The target is dimethyladenosine transferase. Its site combines helix, strand and loop, with aromatic and aliphatic side chains lying beside a positively charged stretch.

Target sequence: MTVSVIDTGPHQISRSVLVAAPVSDLFAIVADPRRHRELDGSGTVRATVSGPPRLAAGATFSVNMKAFGLPYRITSRVTAFEEDRLIEWRHPVGHRWRWQFSPESNGSTRVTETFDYSGMGRIKATIRYYDLIRAPKANAAGIEATLTQLQARYAPPGPTTT

The binder is an 86-residue miniprotein with three helices.

Starting sequence: SAAALILYIAMALAKLLIDDYEKRKDDEEEVDEEVKKNVKAMRRIYNLYKAGKLNVKKLSKREKPVYKDLLQLGLITFHILDGANQ

Here is the predicted structure of the unmutated complex.
Amino acid sequence: MTVSVIDTGPHQISRSVLVAAPVSDLFAIVADPRRHRELDGSGTVRATVSGPPRLAAGATFSVNMKAFGLPYRITSRVTAFEEDRLIEWRHPVGHRWRWQFSPESNGSTRVTETFDYSGMGRIKATIRYYDLIRAPKANAAGIEATLTQLQARYAPPGPTTT
Amino acid sequence: SAAALILYIAMALAKLLIDDYEKRKDDEEEVDEEVKKNVKAMRRIYNLYKAGKLNVKKLSKREKPVYKDLLQLGLITFHILDGANQ
């Protein structure tokens, strides 16, 4: 089980794993925003999702959360969508999440997840602020956990009789 | 409360971003007009907060999205500090 570090440019944190599953299965998980919690290793956040049953170019989806009794809503917009290859969405403050899928000849799929904070929303100083609060380090750990969990979900079972 | 802490962080961020803009604007070869308008909005929101007069429903059409962004950044910061945003 090996999560690879990928250099995709400045202000981007990218990690890659090989998953023993067809590309269409993995893409379907990410394309369904209600299934994103299946990839979240924390398990402590209670959230509901509103949006289409499947993402598409230009779609929006919202995560409705409560923190200490305070409801809040994060609405993201799909900024790139290529069936079985690429899904990207933009958080309201400007950073982007990107998922890329590359099928391999043995039936496995290489999955790459990127936290991209190179793009700016209406508050352009976000790059320096994110570095100050160590958002890239935190998100690298989160991506690694997510990709590890995804890989483990499709890991071949050990030898089992019956 | 967590709501008050998130707002406090958001306003501390607004102050930092305003101060950073003021220090750097003279070094920019080209000043983005939208950035100027958004910094002005941040300054007004921050001043209302400091005065105890911040009322989200009375914010202008430009100020409301800026306020929402500041809250989202405050929320991100809160989750990172709490260890929940991994």
């Amino acid at each position: 089980m090996t999560v690879s570090v990928i250099d995709t440019g400045p202000h981007q944190i990218s990690r890659s794993v090989l998953v023993a599953a067809p590309v269409s299965d993995l893409f379907a998980i990410v394309a369904d925003p209600r299934r994103h919690r299946e990839l979240d290793g924390s398990g402590t956040v209670r959230a509901t999702v509103s949006g289409p049953p499947r993402l598409a170019a230009g779609a929006t989806f919202s995560v409705n959360m409560k923190a200490f009794g305070l409801p809040y809503r994060i609405t993201s917009r799909v900024t790139a969508f290529e069936e079985d290859r690429l899904i990207e969405w933009r958080h309201p403050v400007g950073h982007r999440w990107r998922w890329q899928f590359s099928p391999e000849s043995n039936g496995s799929t290489r999955v790459t997840e990127t936290f991209d904070y190179s793009g700016m929303g209406r508050i352009k100083a976000t790059i320096r602020y994110y570095d100050l609060i160590r958002a890239p380090k935190a998100n690298a750990a989160g991506i690694e956990a997510t990709l590890t969990q995804l890989q483990a979900r499709y890991a071949p079972p050990g030898p089992t009789t019956t | 409360s967590a709501a008050a802490l998130i707002l406090y962080i958001a306003m501390a961020l607004a102050k930092l971003l305003i101060d950073d803009y003021e220090k750097r604007k003279d070094d920019e070869e080209e000043v983005d007009e939208e950035v100027k308008k958004n910094v002005k909005a941040m300054r007004r929101i921050y001043n209302l907060y400091k005065a105890g007069k911040l009322n989200v429903k009375k914010l202008s059409k430009r100020e409301k999205p800026v306020y929402k962004d500041l809250l989202q950044l405050g929320l991100i910061t809160f989750h990172i500090l709490d260890g929940a945003n991994q």

At the start, the binder's helix 3 lies across target Phe68, Tyr72, Val93, Tyr130 and Ile133. Helix 1 meets target Ala125, Arg128 and Tyr129, and helix 2 meets target Arg122 and Lys124. Every structure and every effect on binding described here comes from computational prediction, and none is measured. Each mutant is made from, and compared with, the best design so far, called the incumbent.

Q: Binder Asp32 forms a salt bridge with target Lys124, and binder Leu73 rests against target Val93, Thr126 and Tyr130. What does p.Asp32Glu/p.Leu73Pro do?

A: The mutant ranks worse and is dropped. It cannot be placed reliably on the target. Glutamate keeps the charge, whereas proline tends to break helices, so the proline is the likelier cause.

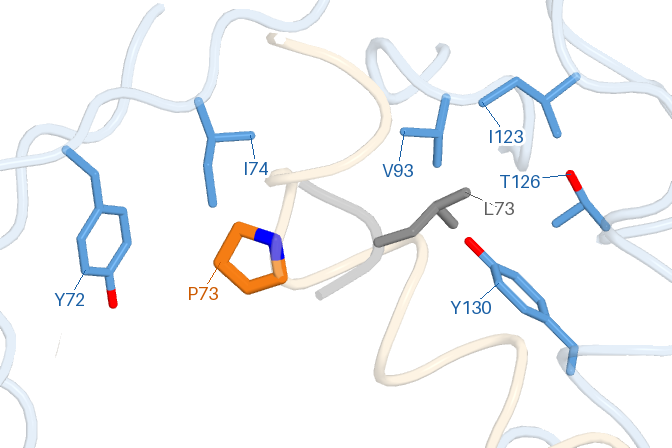
Edit p.Leu73Pro is overlaid on the earlier pose near target Val93, Thr126 and Tyr130, with the old side chain gray, the new one orange and target residues blue. Throughout, dashed lines are the polar contacts of just the one model drawn; the discussion ignores those that don't recur across predictions.

Q: Binder Val35 in helix 2 touches target Lys124, and binder Gln72 in helix 3 touches target Val93. How does p.Val35Asn/p.Gln72His fare?

A: Predicted binding is greatly improved, and this becomes the incumbent. Asn35 keeps its contact and adds a hydrogen bond to the backbone of target Lys124, while His72 spreads over target His91, Pro92 and Val93. The new bond, the ring's broader packing or both may be responsible.

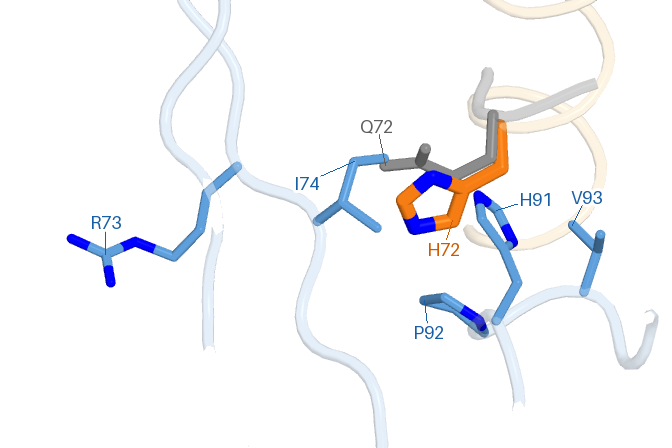
Edit p.Gln72His is shown with target His91, Pro92 and Val93.

Q: Binder Asn38 hydrogen-bonds to the backbone of target Arg122. Binder Asp69 pairs with that arginine's charge and touches target Val93. What follows from p.Asn38Asp/p.Asp69Tyr?

A: The pair is predicted to be deleterious, so the incumbent stays. Asp38 takes over the salt bridge, and Tyr69 hydrogen-bonds to target Thr126. However, binder positions 35 and 38 both lose their bonds to the target backbone, which may outweigh the gains.

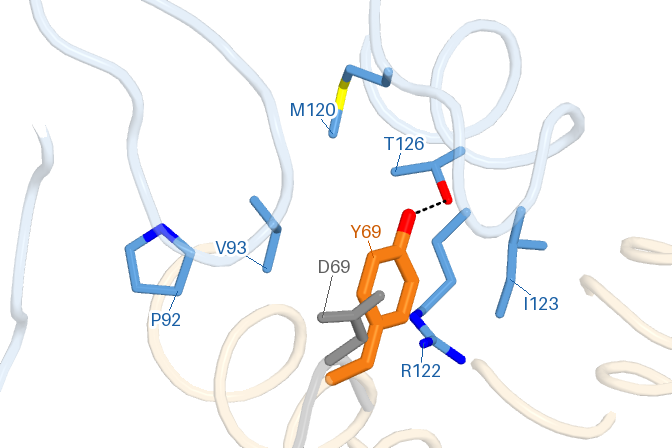
Edit p.Asp69Tyr appears with target Val93, Arg122, Ile123 and Thr126.

Q: Binder Asn35 bonds to the backbone of target Lys124, and binder Pro65 leans on target Arg122. What about p.Asn35Asp/p.Pro65Ala?

A: This mutant is expected to be a much weaker binder and is set aside. Both new residues still touch their partners, but the backbone hydrogen bond disappears and binder Asp20 leaves target Ala125. These modest changes do not readily explain so large a drop.

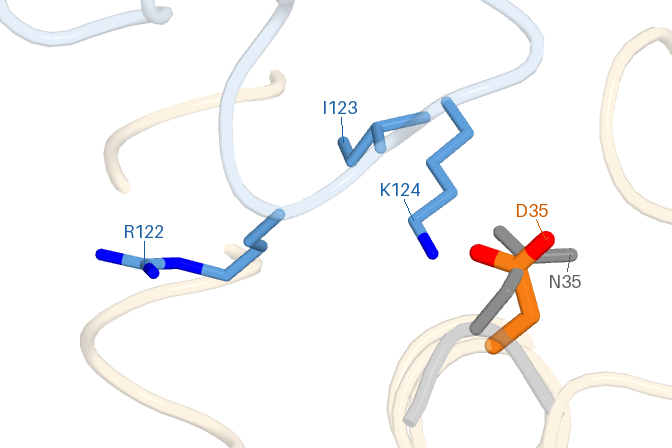
Edit p.Asn35Asp is drawn beside target Arg122, Ile123 and Lys124.

Q: Binder Asp82, late in helix 3, has no consistent partner on the target. What is the effect of p.Asp82Phe?

A: It is predicted to be beneficial and is carried forward. Phe82 finds no consistent partner in this mutant either, so the contacts leave the gain unexplained.

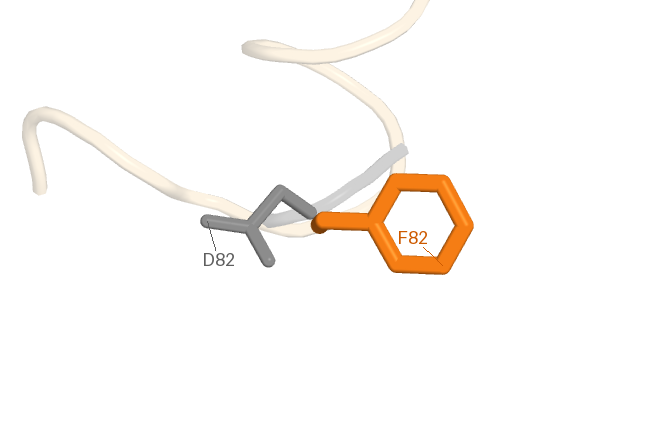
Edit p.Asp82Phe is shown with no target residue near enough to draw.

Q: In helix 3, binder Leu73 sits against target Val93, Thr126 and Tyr130, and binder Thr77 hydrogen-bonds to target Tyr129. Where does p.Leu73Val/p.Thr77Leu rank?

A: It ranks far worse, with no dependable bound arrangement, and is discarded. Valine is shorter than leucine and less suited to a helix, while leucine lacks threonine's hydroxyl. Either change could undermine this patch.

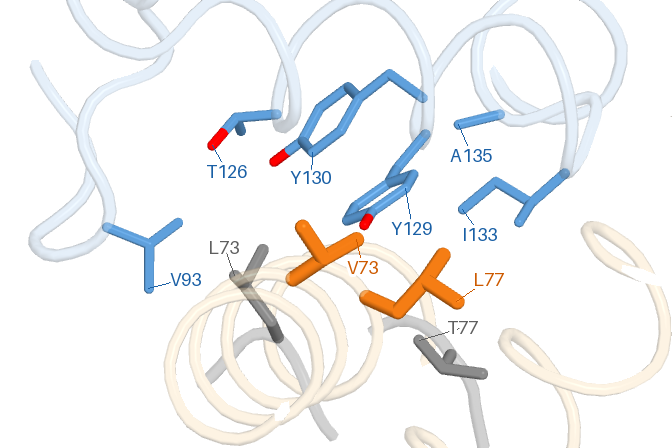
Edits p.Leu73Val/p.Thr77Leu appear with target Val93, Thr126, Tyr129 and Tyr130.

Q: Binder Leu73 has those same neighbours, and binder Leu75 lies against target Tyr72. What happens with p.Leu73Phe/p.Leu75Phe?

A: Predicted binding is sharply reduced, and both leucines stay. Phe73 additionally reaches target Met120, and Phe75 reaches target Met65 and Ala67. Touching more residues need not mean fitting better: the rings may be too bulky for helix 3 to seat well, though neither is tested alone.

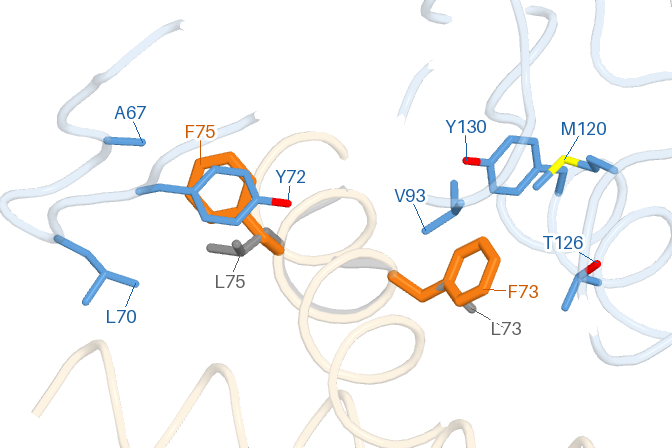
Edits p.Leu73Phe/p.Leu75Phe are shown among target Ala67, Tyr72, Val93, Met120 and Tyr130.

Q: Binder Ile76, in helix 3, only grazes target His91, Val93, His95, Tyr130 and Ile133. What does p.Ile76Asn do?

A: It is predicted to impair binding severely and is not kept. Asn76 gains a hydrogen bond to target Tyr130, but binder Asp69 parts from target Val93, and binder His72 from target His91. An amide in these largely nonpolar surroundings probably pays more to shed its water than the bond returns.

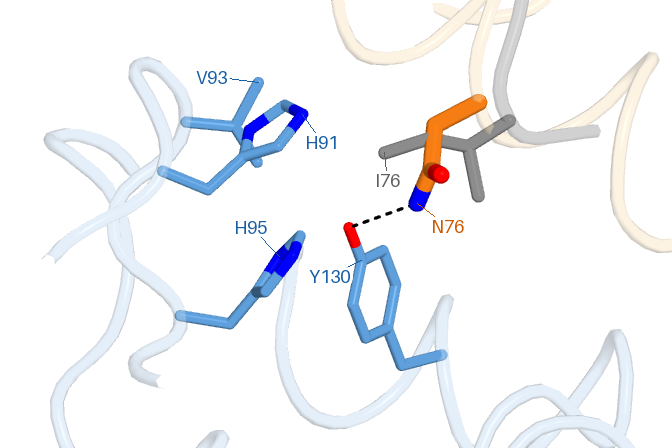
Edit p.Ile76Asn is drawn with target His91, Val93, His95 and Tyr130.

Q: Binder Leu13 in helix 1 touches target Tyr129, while binder Leu73 faces target Val93, Thr126 and Tyr130. How does p.Leu13Phe/p.Leu73Asp compare?

A: The mutant is predicted to be strongly deleterious, and the incumbent stands. No trustworthy complex emerges. Burying a charge at position 73 is a plausible cause, although the larger ring at 13 may contribute.

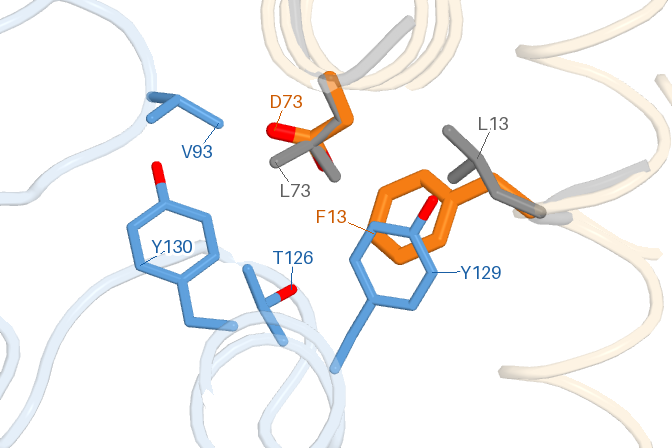
Edits p.Leu13Phe/p.Leu73Asp are superimposed on the earlier pose, with target Val93, Thr126, Tyr129 and Tyr130.

Q: Binder Leu13 touches target Tyr129, and binder Phe78 in helix 3 covers target Ala67 and Phe68. What comes of p.Leu13Val/p.Phe78Ala?

A: This mutant is expected to be a stronger binder and becomes the incumbent. Val13 still meets target Tyr129, and Ala78 still meets target Phe68. Binder Leu5 and Ile6 now join in around that phenylalanine, and binder Ala2 reaches target Leu70. Smaller side chains may let helix 1 settle closer, but the credit cannot be divided between the edits.

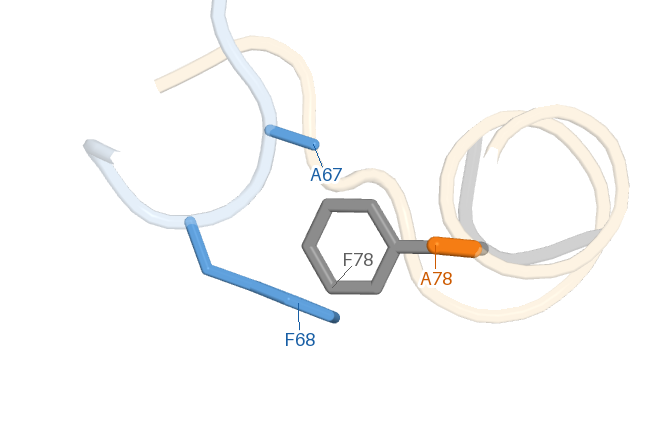
Edit p.Phe78Ala appears beside target Ala67 and Phe68.

Q: Binder Leu5, early in helix 1, now rests on target Phe68. What about p.Leu5Gln?

A: The edit is predicted to be neutral, and leucine stays. Gln5 touches the same ring, perhaps because its methylene groups supply enough packing.

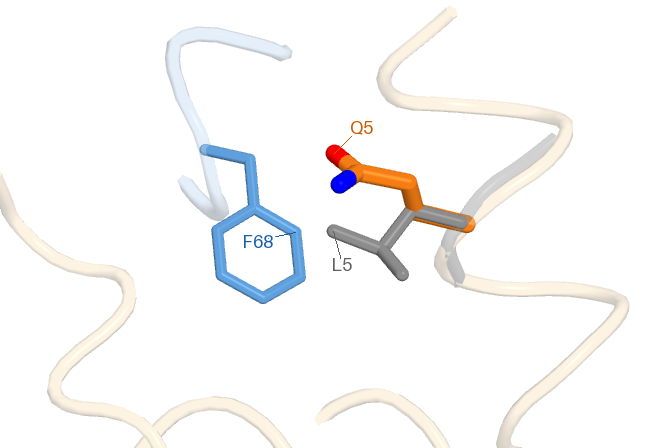
Edit p.Leu5Gln is shown with target Phe68.

Q: In helix 1, binder Ile6 contacts target Phe68, and binder Leu17 contacts target Ile123, Ala125 and Tyr129. How does p.Ile6Val/p.Leu17Lys fare?

A: It ranks far worse and is dropped. The binder shifts on the target. Val6 touches target Phe68 and Leu70, but Lys17 retains only target Ile123. The lysine is the likelier cause, since it brings positive charge into a nonpolar contact near basic target residues.

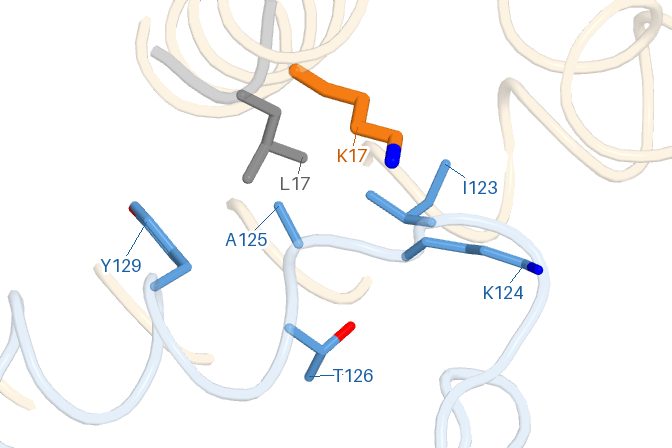
Edit p.Leu17Lys is drawn with target Ile123, Lys124, Ala125 and Tyr129.

Q: Binder Pro65, early in helix 3, lies against target Arg122. What does p.Pro65Ala do alone?

A: Predicted binding is essentially unchanged, so the incumbent remains. Ala65 keeps the contact, suggesting that the proline ring is dispensable here. The earlier drop with p.Asn35Asp/p.Pro65Ala is therefore hard to blame on alanine alone.

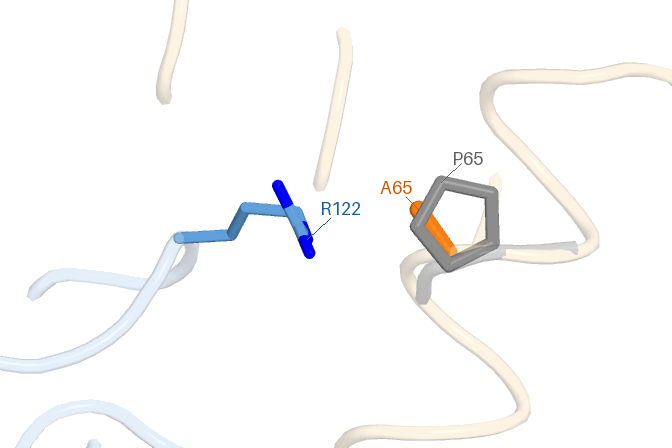
Edit p.Pro65Ala appears next to target Arg122.

Q: Binder Arg24 in helix 1 touches the like-charged target Arg128, and binder Asn35 bonds to the backbone of target Lys124. Where does p.Arg24His/p.Asn35Asp rank?

A: It ranks about level with the incumbent and is not adopted. His24 still touches target Arg128 without the close pairing of like charges, and Asp35 keeps a backbone hydrogen bond this time. Both edits may be tolerated, or their effects may cancel.

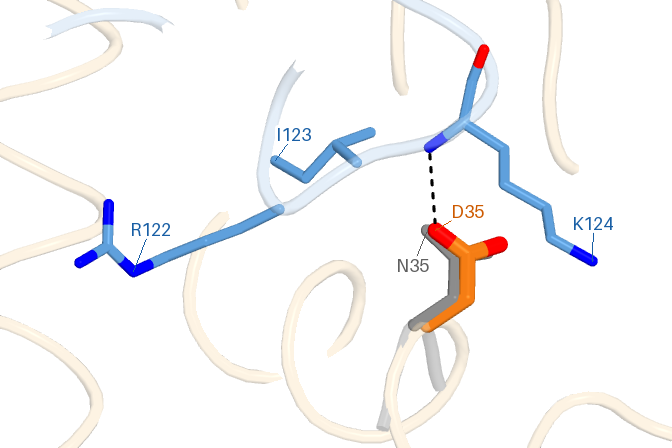
Edit p.Asn35Asp is shown near target Arg122, Ile123 and Lys124.

Q: In helix 2, binder Asn35 has that same backbone bond, and binder Met42 touches target Ile123. What follows from p.Asn35Asp/p.Met42Trp?

A: The pair is predicted to be neutral and is left behind. Asp35 bonds to the backbone of target Lys124 and Ala125, and Trp42 stays on target Ile123. Helix 2 gains contacts while helix 1 loses some, possibly an even trade. The effect of aspartate at 35 seems to depend on the surrounding sequence.

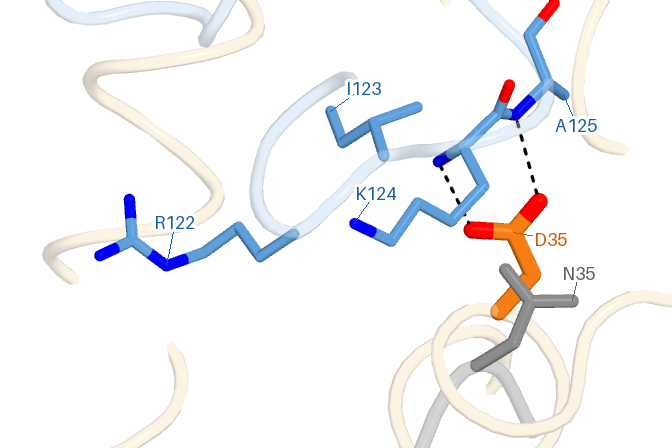
Edit p.Asn35Asp is drawn with target Arg122, Ile123, Lys124 and Ala125.

Q: Binder Leu81 in helix 3 meets target Ile133. What is the effect of p.Leu81Ile?

A: Predicted binding stays about the same, and leucine is retained. Ile81 meets the same partner, so either nonpolar isomer appears to serve.

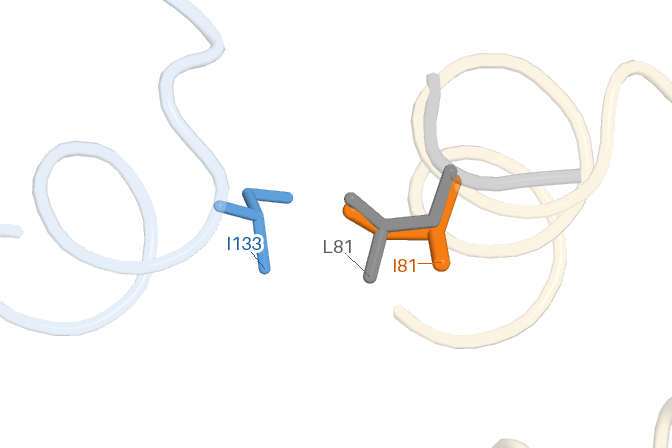
Edit p.Leu81Ile appears with target Ile133.

Q: Binder Ala84, in the loop after helix 3, touches target Ala67 and Phe68 and shares a main-chain hydrogen bond with the latter. What about p.Ala84Val?

A: The mutant is expected to bind about as well as the incumbent, which stays. Val84 keeps both neighbours but loses the hydrogen bond, and binder His79 leaves target Ala67. Valine's extra nonpolar surface may offset those losses.

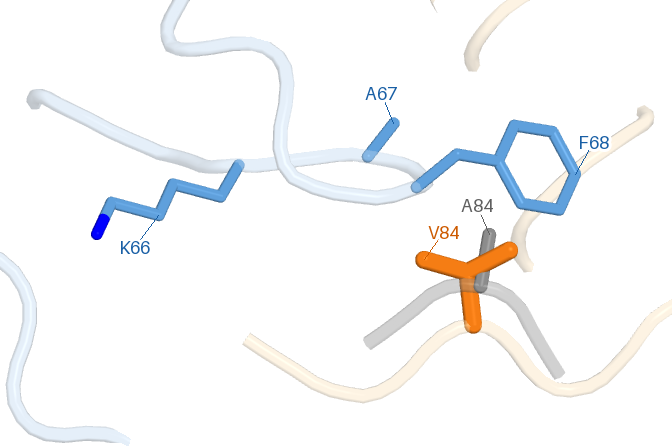
Edit p.Ala84Val is shown beside target Lys66, Ala67 and Phe68.

Q: Binder Asp20 in helix 1 touches target Ala125 and forms a salt bridge with target Arg128. How does p.Asp20Met compare?

A: It is predicted to be neutral and is not carried forward. Met20 lies along target Arg128 and Tyr129, and its backbone hydrogen-bonds to the arginine. Binder Glu29 now supplies a salt bridge to that arginine, which may compensate for the one removed.

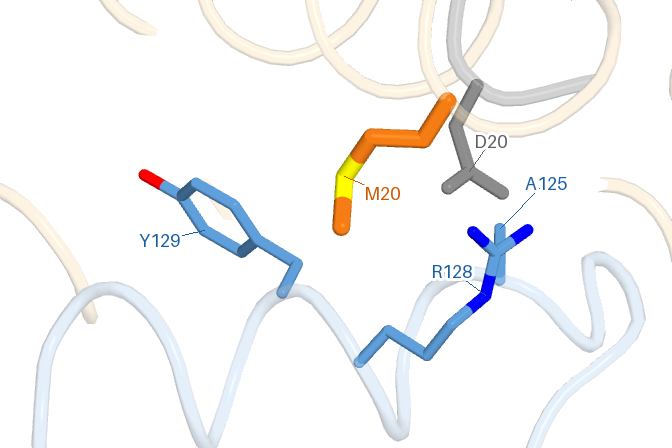
Edit p.Asp20Met is drawn with target Ala125, Arg128 and Tyr129.

The best design overall carries p.Leu13Val/p.Val35Asn/p.Gln72His/p.Phe78Ala/p.Asp82Phe. It ranks far better than the start, and its interface is predicted with confidence.

Final sequence: SAAALILYIAMAVAKLLIDDYEKRKDDEEEVDEENKKNVKAMRRIYNLYKAGKLNVKKLSKREKPVYKDLLHLGLITAHILFGANQ

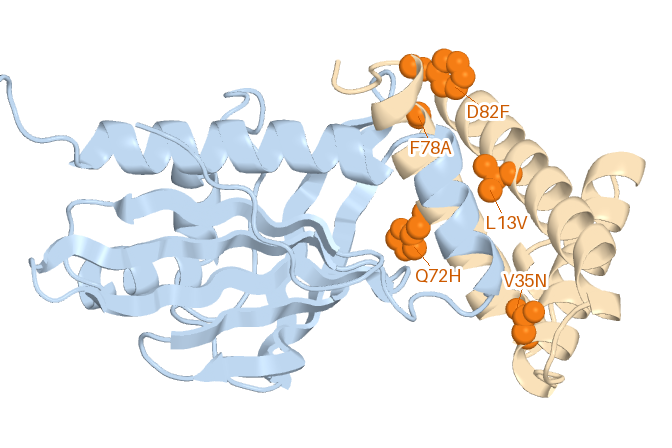
The whole final complex is shown with the target pale blue, the binder pale orange and the side chains that differ from the start as orange spheres.

Against this target, the predictions favor a nonpolar, moderately sized centre on helix 3. Binder Leu73 and Ile76 face the region of target Val93 and Tyr130, flanked by binder His72, Leu75 and the hydrogen-bonding Thr77. Every mutant that replaces Leu73 ranks worse, though each carries a second edit. On helix 1 they favor nonpolar Leu17, and the smaller Val13 together with Ala78 on helix 3, a pairing that accompanies added packing around target Phe68. They also prefer phenylalanine to aspartate at binder position 82, which touches that ring in the final complex.

Along the basic stretch, the favored design uses binder Asn35 and Asn38 to bond to the target backbone, while binder Asp20, Asp32 and Asp69 pair with target Arg128, Lys124 and Arg122, respectively. Binder positions 5, 20, 65, 81 and 84 each tolerate the substitution tried alone. The predictions argue against a polar amide at 76 and, less certainly because the edits come in pairs, against charge at 17 or 73, proline or valine at 73, bulky rings at 73 and 75, and giving up the hydrogen bonds that helix 2 makes to the target backbone.